Single substitutions in a minibinder designed against a MerR family transcriptional regulator

Target, a MerR family regulator from Actinomycetota: MSRKDDARTFLISVAAELAGMHAQTLRTYDRLGLVSPQRTSGGGRRYSQHDVDLLREVQRLSQDEGVNLAGIKRIIELTNQVEALQARVAELSAEVEQLRKPSTALVLWQPGARRAR

Starting binder, 93 residues: SKKEQKKLKKEAKVYIKEIKGLVKRARKILAKYPDAAPEVEKVIKKLNTVSREADKLIEANALTKKFQAKLVDAVDVAEEQLDKILAAAKARQ

A model of the two together, with the target as the first chain:
Amino acid sequence: MSRKDDARTFLISVAAELAGMHAQTLRTYDRLGLVSPQRTSGGGRRYSQHDVDLLREVQRLSQDEGVNLAGIKRIIELTNQVEALQARVAELSAEVEQLRKPSTALVLWQPGARRAR
Amino acid sequence: SKKEQKKLKKEAKVYIKEIKGLVKRARKILAKYPDAAPEVEKVIKKLNTVSREADKLIEANALTKKFQAKLVDAVDVAEEQLDKILAAAKARQ
Repeated sequence: MSRKDDARTFLISVAAELAGMHAQTLRTYDRLGLVSPQRTSGGGRRYSQHDVDLLREVQRLSQDEGVNLAGIKRIIELTNQVEALQARVAELSAEVEQLRKPSTALVLWQPGARRAR
Repeated sequence: SKKEQKKLKKEAKVYIKEIKGLVKRARKILAKYPDAAPEVEKVIKKLNTVSREADKLIEANALTKKFQAKLVDAVDVAEEQLDKILAAAKARQ
């Protein structure tokens, strides 16, 4: 992952505003293991864009669909598994593509050589 | 402005209540682990300082979103600091 948005983190106050929640709710969700952000050395919570997206989904599931906390926790677990599998598929797809090519550096500098793409 | 101040005051009072709870937790840690006093007293001092600032701004109708963020982040940092202090104190026994 090299997207700029994936590298940025937000203070709990900013993440709460972005997700439409109170910061205390974010701390509660962290303690319950629903959405767990990274920590700085000073102890403050730092939420990635992915964490904010999860917080929005939790809010939607709770308010719009009436899913209880146990159901929300399971949905988050499954979502994490899907995202991990999608990342692994992307990695394996890229690896397969590289294995089907001759050395890109050598092929690019050989006149008349056909490059696989 | 009066409507914005009313909303900000309501929110700030929630965080002041959380600060009071954190100070109470800090004093329990101090009572059980007196050797943590220097670290715990620093946390209490920071919490009391920001709480007094909040009270003054509420009385003066001068709350801002920027101060609100400071208040929220101070609560967040203090909670983590107390977790670390408690874990370290338990490890020393």

The site on the target comprised a small patch at L11, I12 and S13, a helical surface bearing A23, R27 and R31, and a glycine-rich loop running from R39 to R45. The starting binder met it mainly with helix 3, through V72, D73, D76, E79, E80 and K84, while E18 reached across from helix 1. All structures and binding outcomes described here were computed, and none was measured. Each variant carried one substitution and was compared with its parent, the best design up to that point.

V77I, in helix 3, likely made the binder tighter than its parent. The valine had only grazed target G42 and G44, whereas the isoleucine packed against G43, and binder E80 also came to rest on target G44. Glycines leave their backbone exposed, so the extra carbon plausibly helped by closing a small gap to the loop. I77 was carried forward.

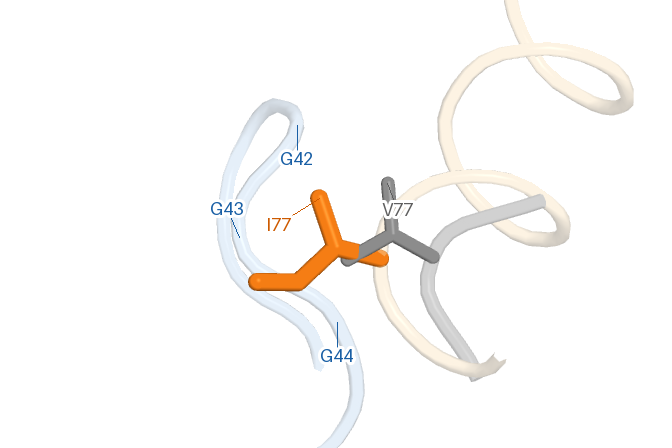
V77I beside target G42, G43 and G44, with the old side chain in gray, the new one in orange and target residues in blue. Each close-up shows one of several predicted models, with close polar atoms joined by dashes; the description keeps to bonds found in a majority of the models.

The E79R variant was predicted to bind far more weakly than the parent. Binder E79, in helix 3, had formed salt bridges with target R27, R31 and R45, and with arginine in its place the binder could not be positioned reliably. The likely cause was that a positive charge both removed those bridges and repelled the arginine cluster. E79 was kept.

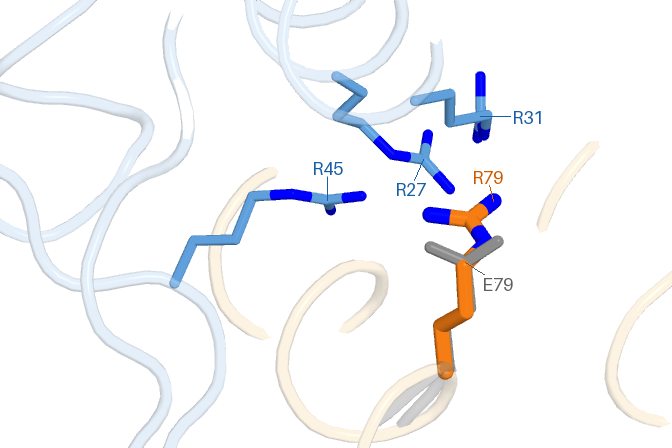
E79R laid onto the parent's pose, with target R27, R31 and R45.

Under D73N, modelled binding was far worse. Binder D73, in helix 3, had lain against target L11 and hydrogen-bonded to both the backbone and the side chain of S13, but the variant yielded no dependable complex. Asparagine is nearly the same size as aspartate, which suggested that the charge, or the presence of two accepting oxygens, mattered beyond shape alone. The substitution was discarded.

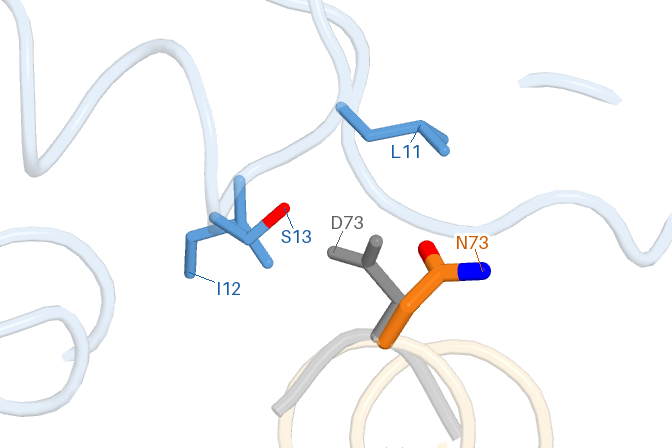
D73N laid onto the parent's pose, with target L11, I12 and S13.

D73S likely made the binder much looser than the parent. Its placement on the target was uncertain, so no new contacts could be assigned. Serine can form hydrogen bonds, but its short, neutral side chain probably could not reproduce the aspartate's hold on target S13 while also reaching L11. D73 stayed.

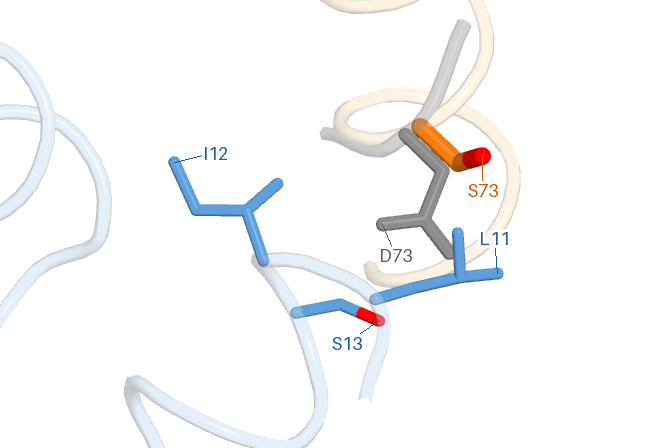
D73S superimposed on the parent's pose, with target L11, I12 and S13.

Against the parent, the K84L variant was computed to bind more tightly. Binder K84, late in helix 3, had made only marginal contact with target S41 in the parent, and the leucine settled against that residue. Binder D76 also gained a salt bridge to target R27 and binder E80 a hydrogen bond to the backbone of target T40, while binder E79 lost its bridge to target R31. Closer packing and the removal of a positive charge near a basic site may both have contributed. L84 was carried forward with I77.

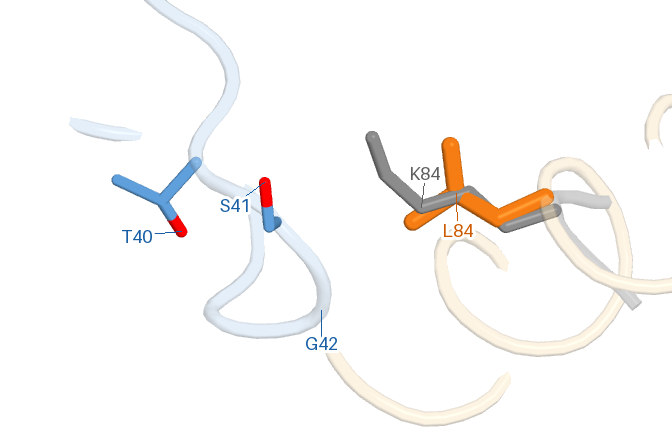
K84L beside target T40, S41 and G42.

With E18Q, predicted binding became far worse. Binder E18, in helix 1, had formed a salt bridge with target R27 and a hydrogen bond with Q24, and the glutamine made only faint contact with either. Because glutamine preserves the length of glutamate but not its charge, attraction to R27 appeared to be what held this side chain in place. E18 was retained.

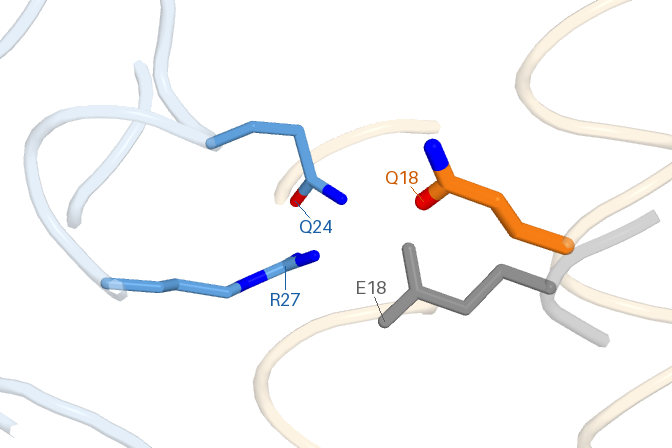
E18Q beside target Q24 and R27.

E11K likely left the binder neither tighter nor looser. Binder E11, in helix 1, had just brushed target H22, and the lysine found no lasting partner. The salt bridge between binder D76 and target R27 also disappeared. Tolerance of a charge reversal suggested that position 11 was peripheral, and that this particular bridge was dispensable. The parent was unchanged.

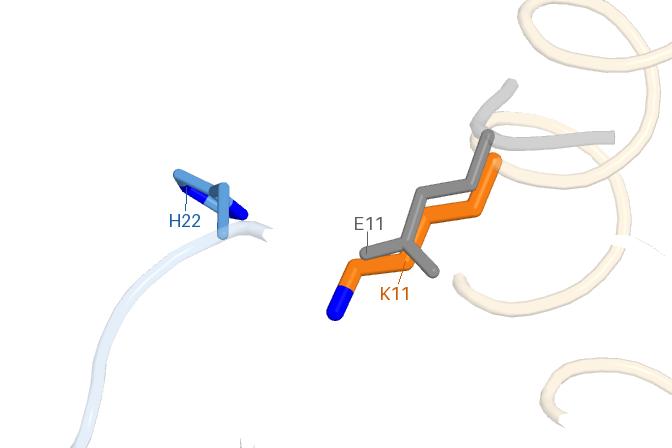
E11K beside target H22.

The E80I variant was predicted to bind more tightly than the parent. Binder E80, in helix 3, had packed against target R39 and G44 and hydrogen-bonded to the backbone of T40 and G44. Isoleucine gave up those bonds but kept the packing and extended it to R45. Nearby, binder I77 gained contact with target G44, binder E79 recovered its bridge to target R31, and binder Q81 left target G42 to bond with the backbone of S41. Binder D76 lost its bridge to target R27.

Arginine has a nonpolar stem as well as a charged tip, and a branched hydrocarbon may have suited those stems and the neighbouring glycine without the cost of stripping water from a carboxylate. I80 joined I77 and L84 in the parent.

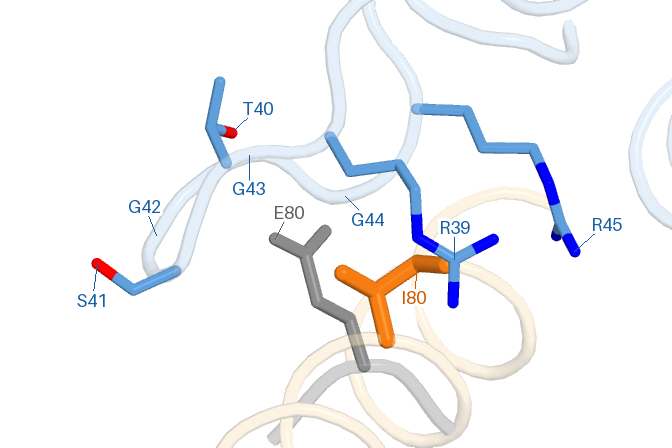
E80I beside the target loop from R39 to R45.

Under E18T, computed binding was far worse. The parent's E18 had been paired with target R27, whereas the threonine variant had no well-defined bound arrangement. Threonine is both shorter and uncharged. Since the full-length glutamine had also fared badly, loss of the negative charge was the simplest explanation for both results. The glutamate was kept.

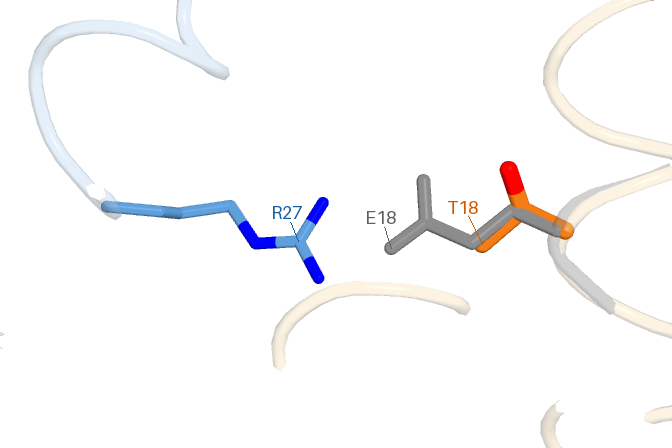
E18T laid onto the parent's pose, with target R27.

D83L likely made the binder far looser than the parent. Binder D83, in helix 3, had formed a salt bridge with target R39, and the leucine variant could not be placed with confidence. Although nonpolar side chains had been favored at positions 80 and 84, this neighbour seemed to need a partner for the arginine's charged tip, perhaps especially once position 80 was no longer acidic. D83 remained.

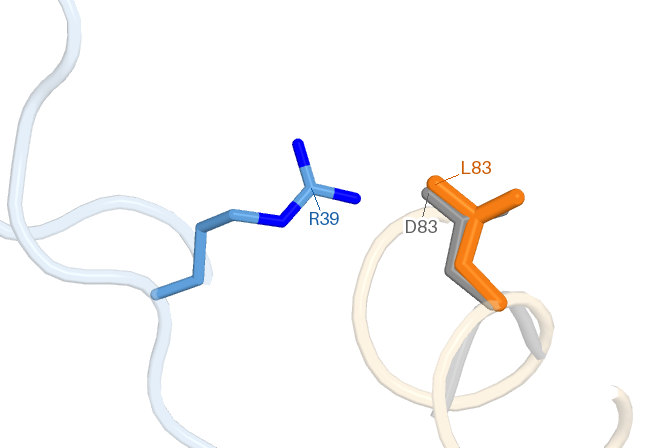
D83L superimposed on the parent's pose, with target R39.

The A69D variant and the parent were predicted to bind about equally. Binder A69, in helix 3, had scarcely reached target S13. The aspartate packed against it but also lay near the like charge of target E17, which in turn gained a salt bridge from binder K65. The added contacts and the repulsion may have offset each other, and the substitution was not adopted.

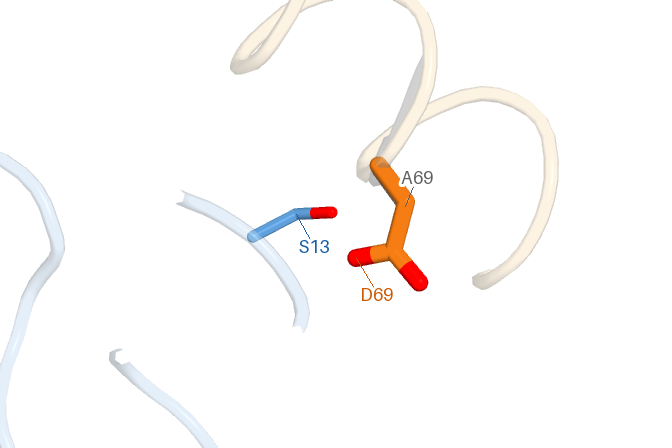
A69D beside target S13.

With D73Y, binding was expected to be much worse. No trustworthy arrangement emerged to replace the parent's packing against target L11 and hydrogen bonds to S13. A bulky ring may have crowded the site, but small neutral residues had fared poorly too, so the missing carboxylate remained the more general explanation. The parent was retained.

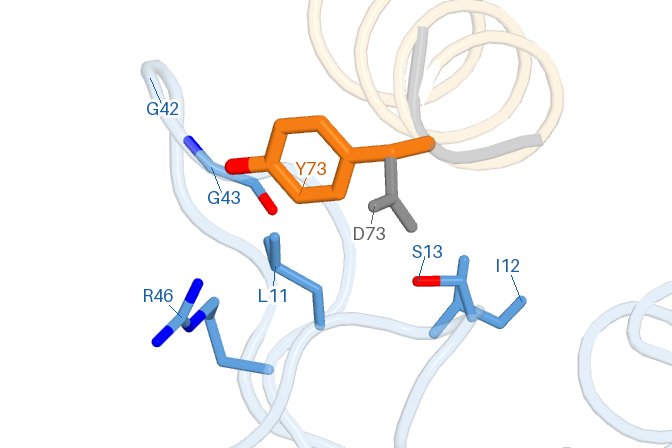
D73Y laid onto the parent's pose, with target L11, I12, S13, G42, G43 and R46.

V75I likely made the binder no tighter and no looser. At this helix 3 position, valine and isoleucine alike only skimmed target R27. In the variant, binder R25 also sat near the like charge of target R31, with no evident net penalty. The same enlargement had created packing at position 77, but here it apparently had nothing to fill. V75 was kept.

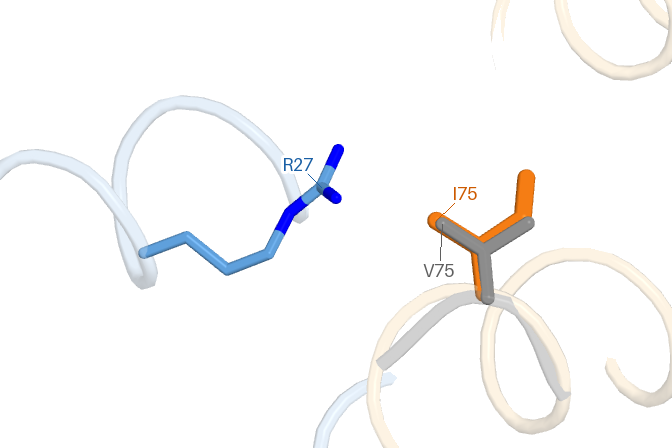
V75I beside target R27.

The E4K variant was modelled as binding about as well as the parent. Position 4 lay near the start of binder helix 1, where neither glutamate nor lysine made persistent contact with the target. Binder I77 lost its packing against target G44, without an appreciable effect. The reversed charge was probably too remote to matter, and it was not carried forward.

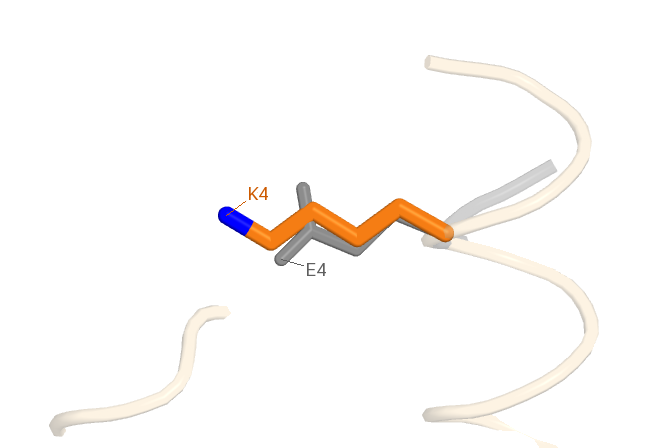
E4K, with no target residue close enough to be drawn.

Under D73N, now made in the parent carrying I77, I80 and L84, predicted binding was again far worse. The aspartate had still been contacting target L11 and S13, and the asparagine variant again lacked a reliable placement. The gains along the target loop apparently could not compensate for losing this anchor. D73 was retained.

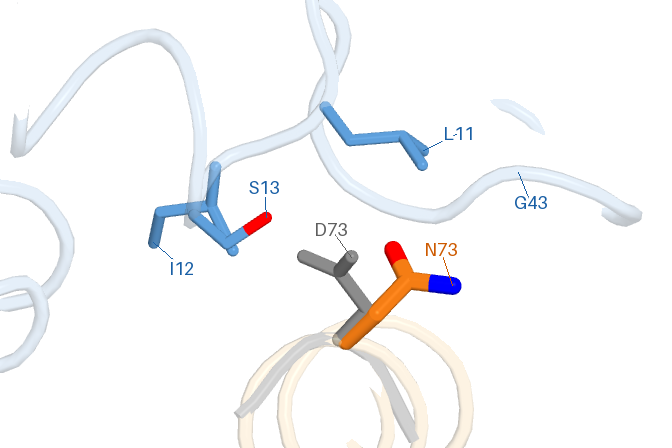
D73N superimposed on the parent's pose, with target L11, I12, S13 and G43.

D73M likely made the binder much looser than the parent, and its bound geometry was unresolved. Methionine could in principle lie against target L11, but it is a poor substitute for a carboxylate in accepting hydrogen bonds from S13. As with asparagine, serine and tyrosine, the result pointed to a need for the charged acceptor. The substitution was discarded.

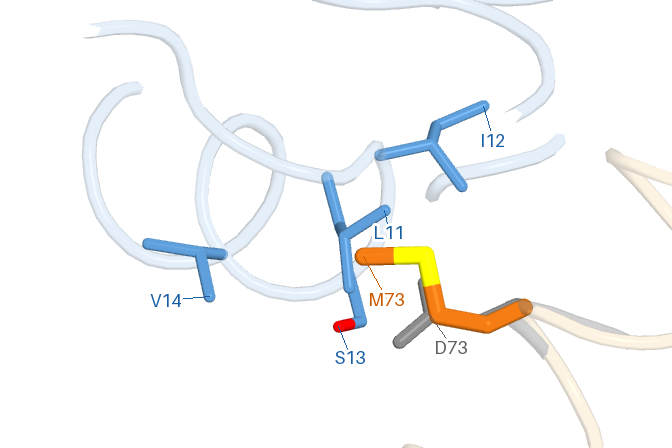
D73M laid onto the parent's pose, with target L11, I12, S13 and V14.

The best design of the series combined V77I, E80I and K84L. It was predicted to bind far better than the starting design, and its interface was modelled with confidence.

Final binder: SKKEQKKLKKEAKVYIKEIKGLVKRARKILAKYPDAAPEVEKVIKKLNTVSREADKLIEANALTKKFQAKLVDAVDIAEIQLDLILAAAKARQ

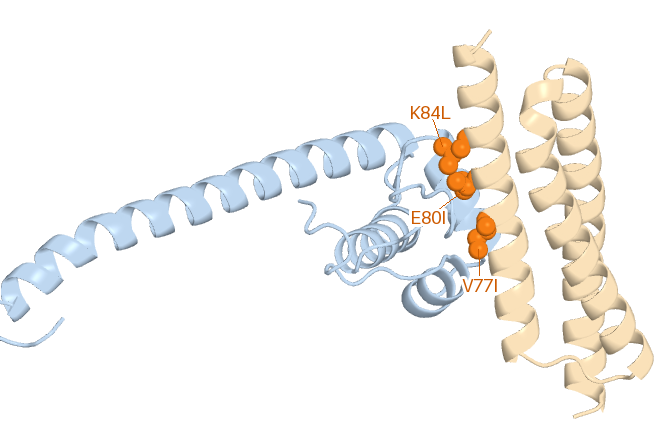
The final complex, with the target in pale blue, the binder in pale orange and the side chains that differ from the start as orange spheres.

The predictions favored a binder with acidic side chains at specific anchor points. These were D73 against target L11 and S13, E79 among target R27, R31 and R45, E18 opposite target R27, and D83 opposite target R39. Binder V72 on target S13, D76 on target I12 and R45, and Q81 on target S41 completed the modelled interface, although those three positions were not varied. Along the target's R39 to R45 loop, the predictions favored branched nonpolar side chains, namely isoleucine at binder positions 77 and 80 and leucine at 84.

The changes to avoid were those that neutralized or reversed an anchoring charge, even by so small a step as exchanging an acid for its amide. The substitutions tried at binder positions 4, 11, 69 and 75 offered no predicted benefit. Overall, the models preferred carboxylates facing the target's arginine tips and S13, together with close nonpolar packing against its glycine-rich loop.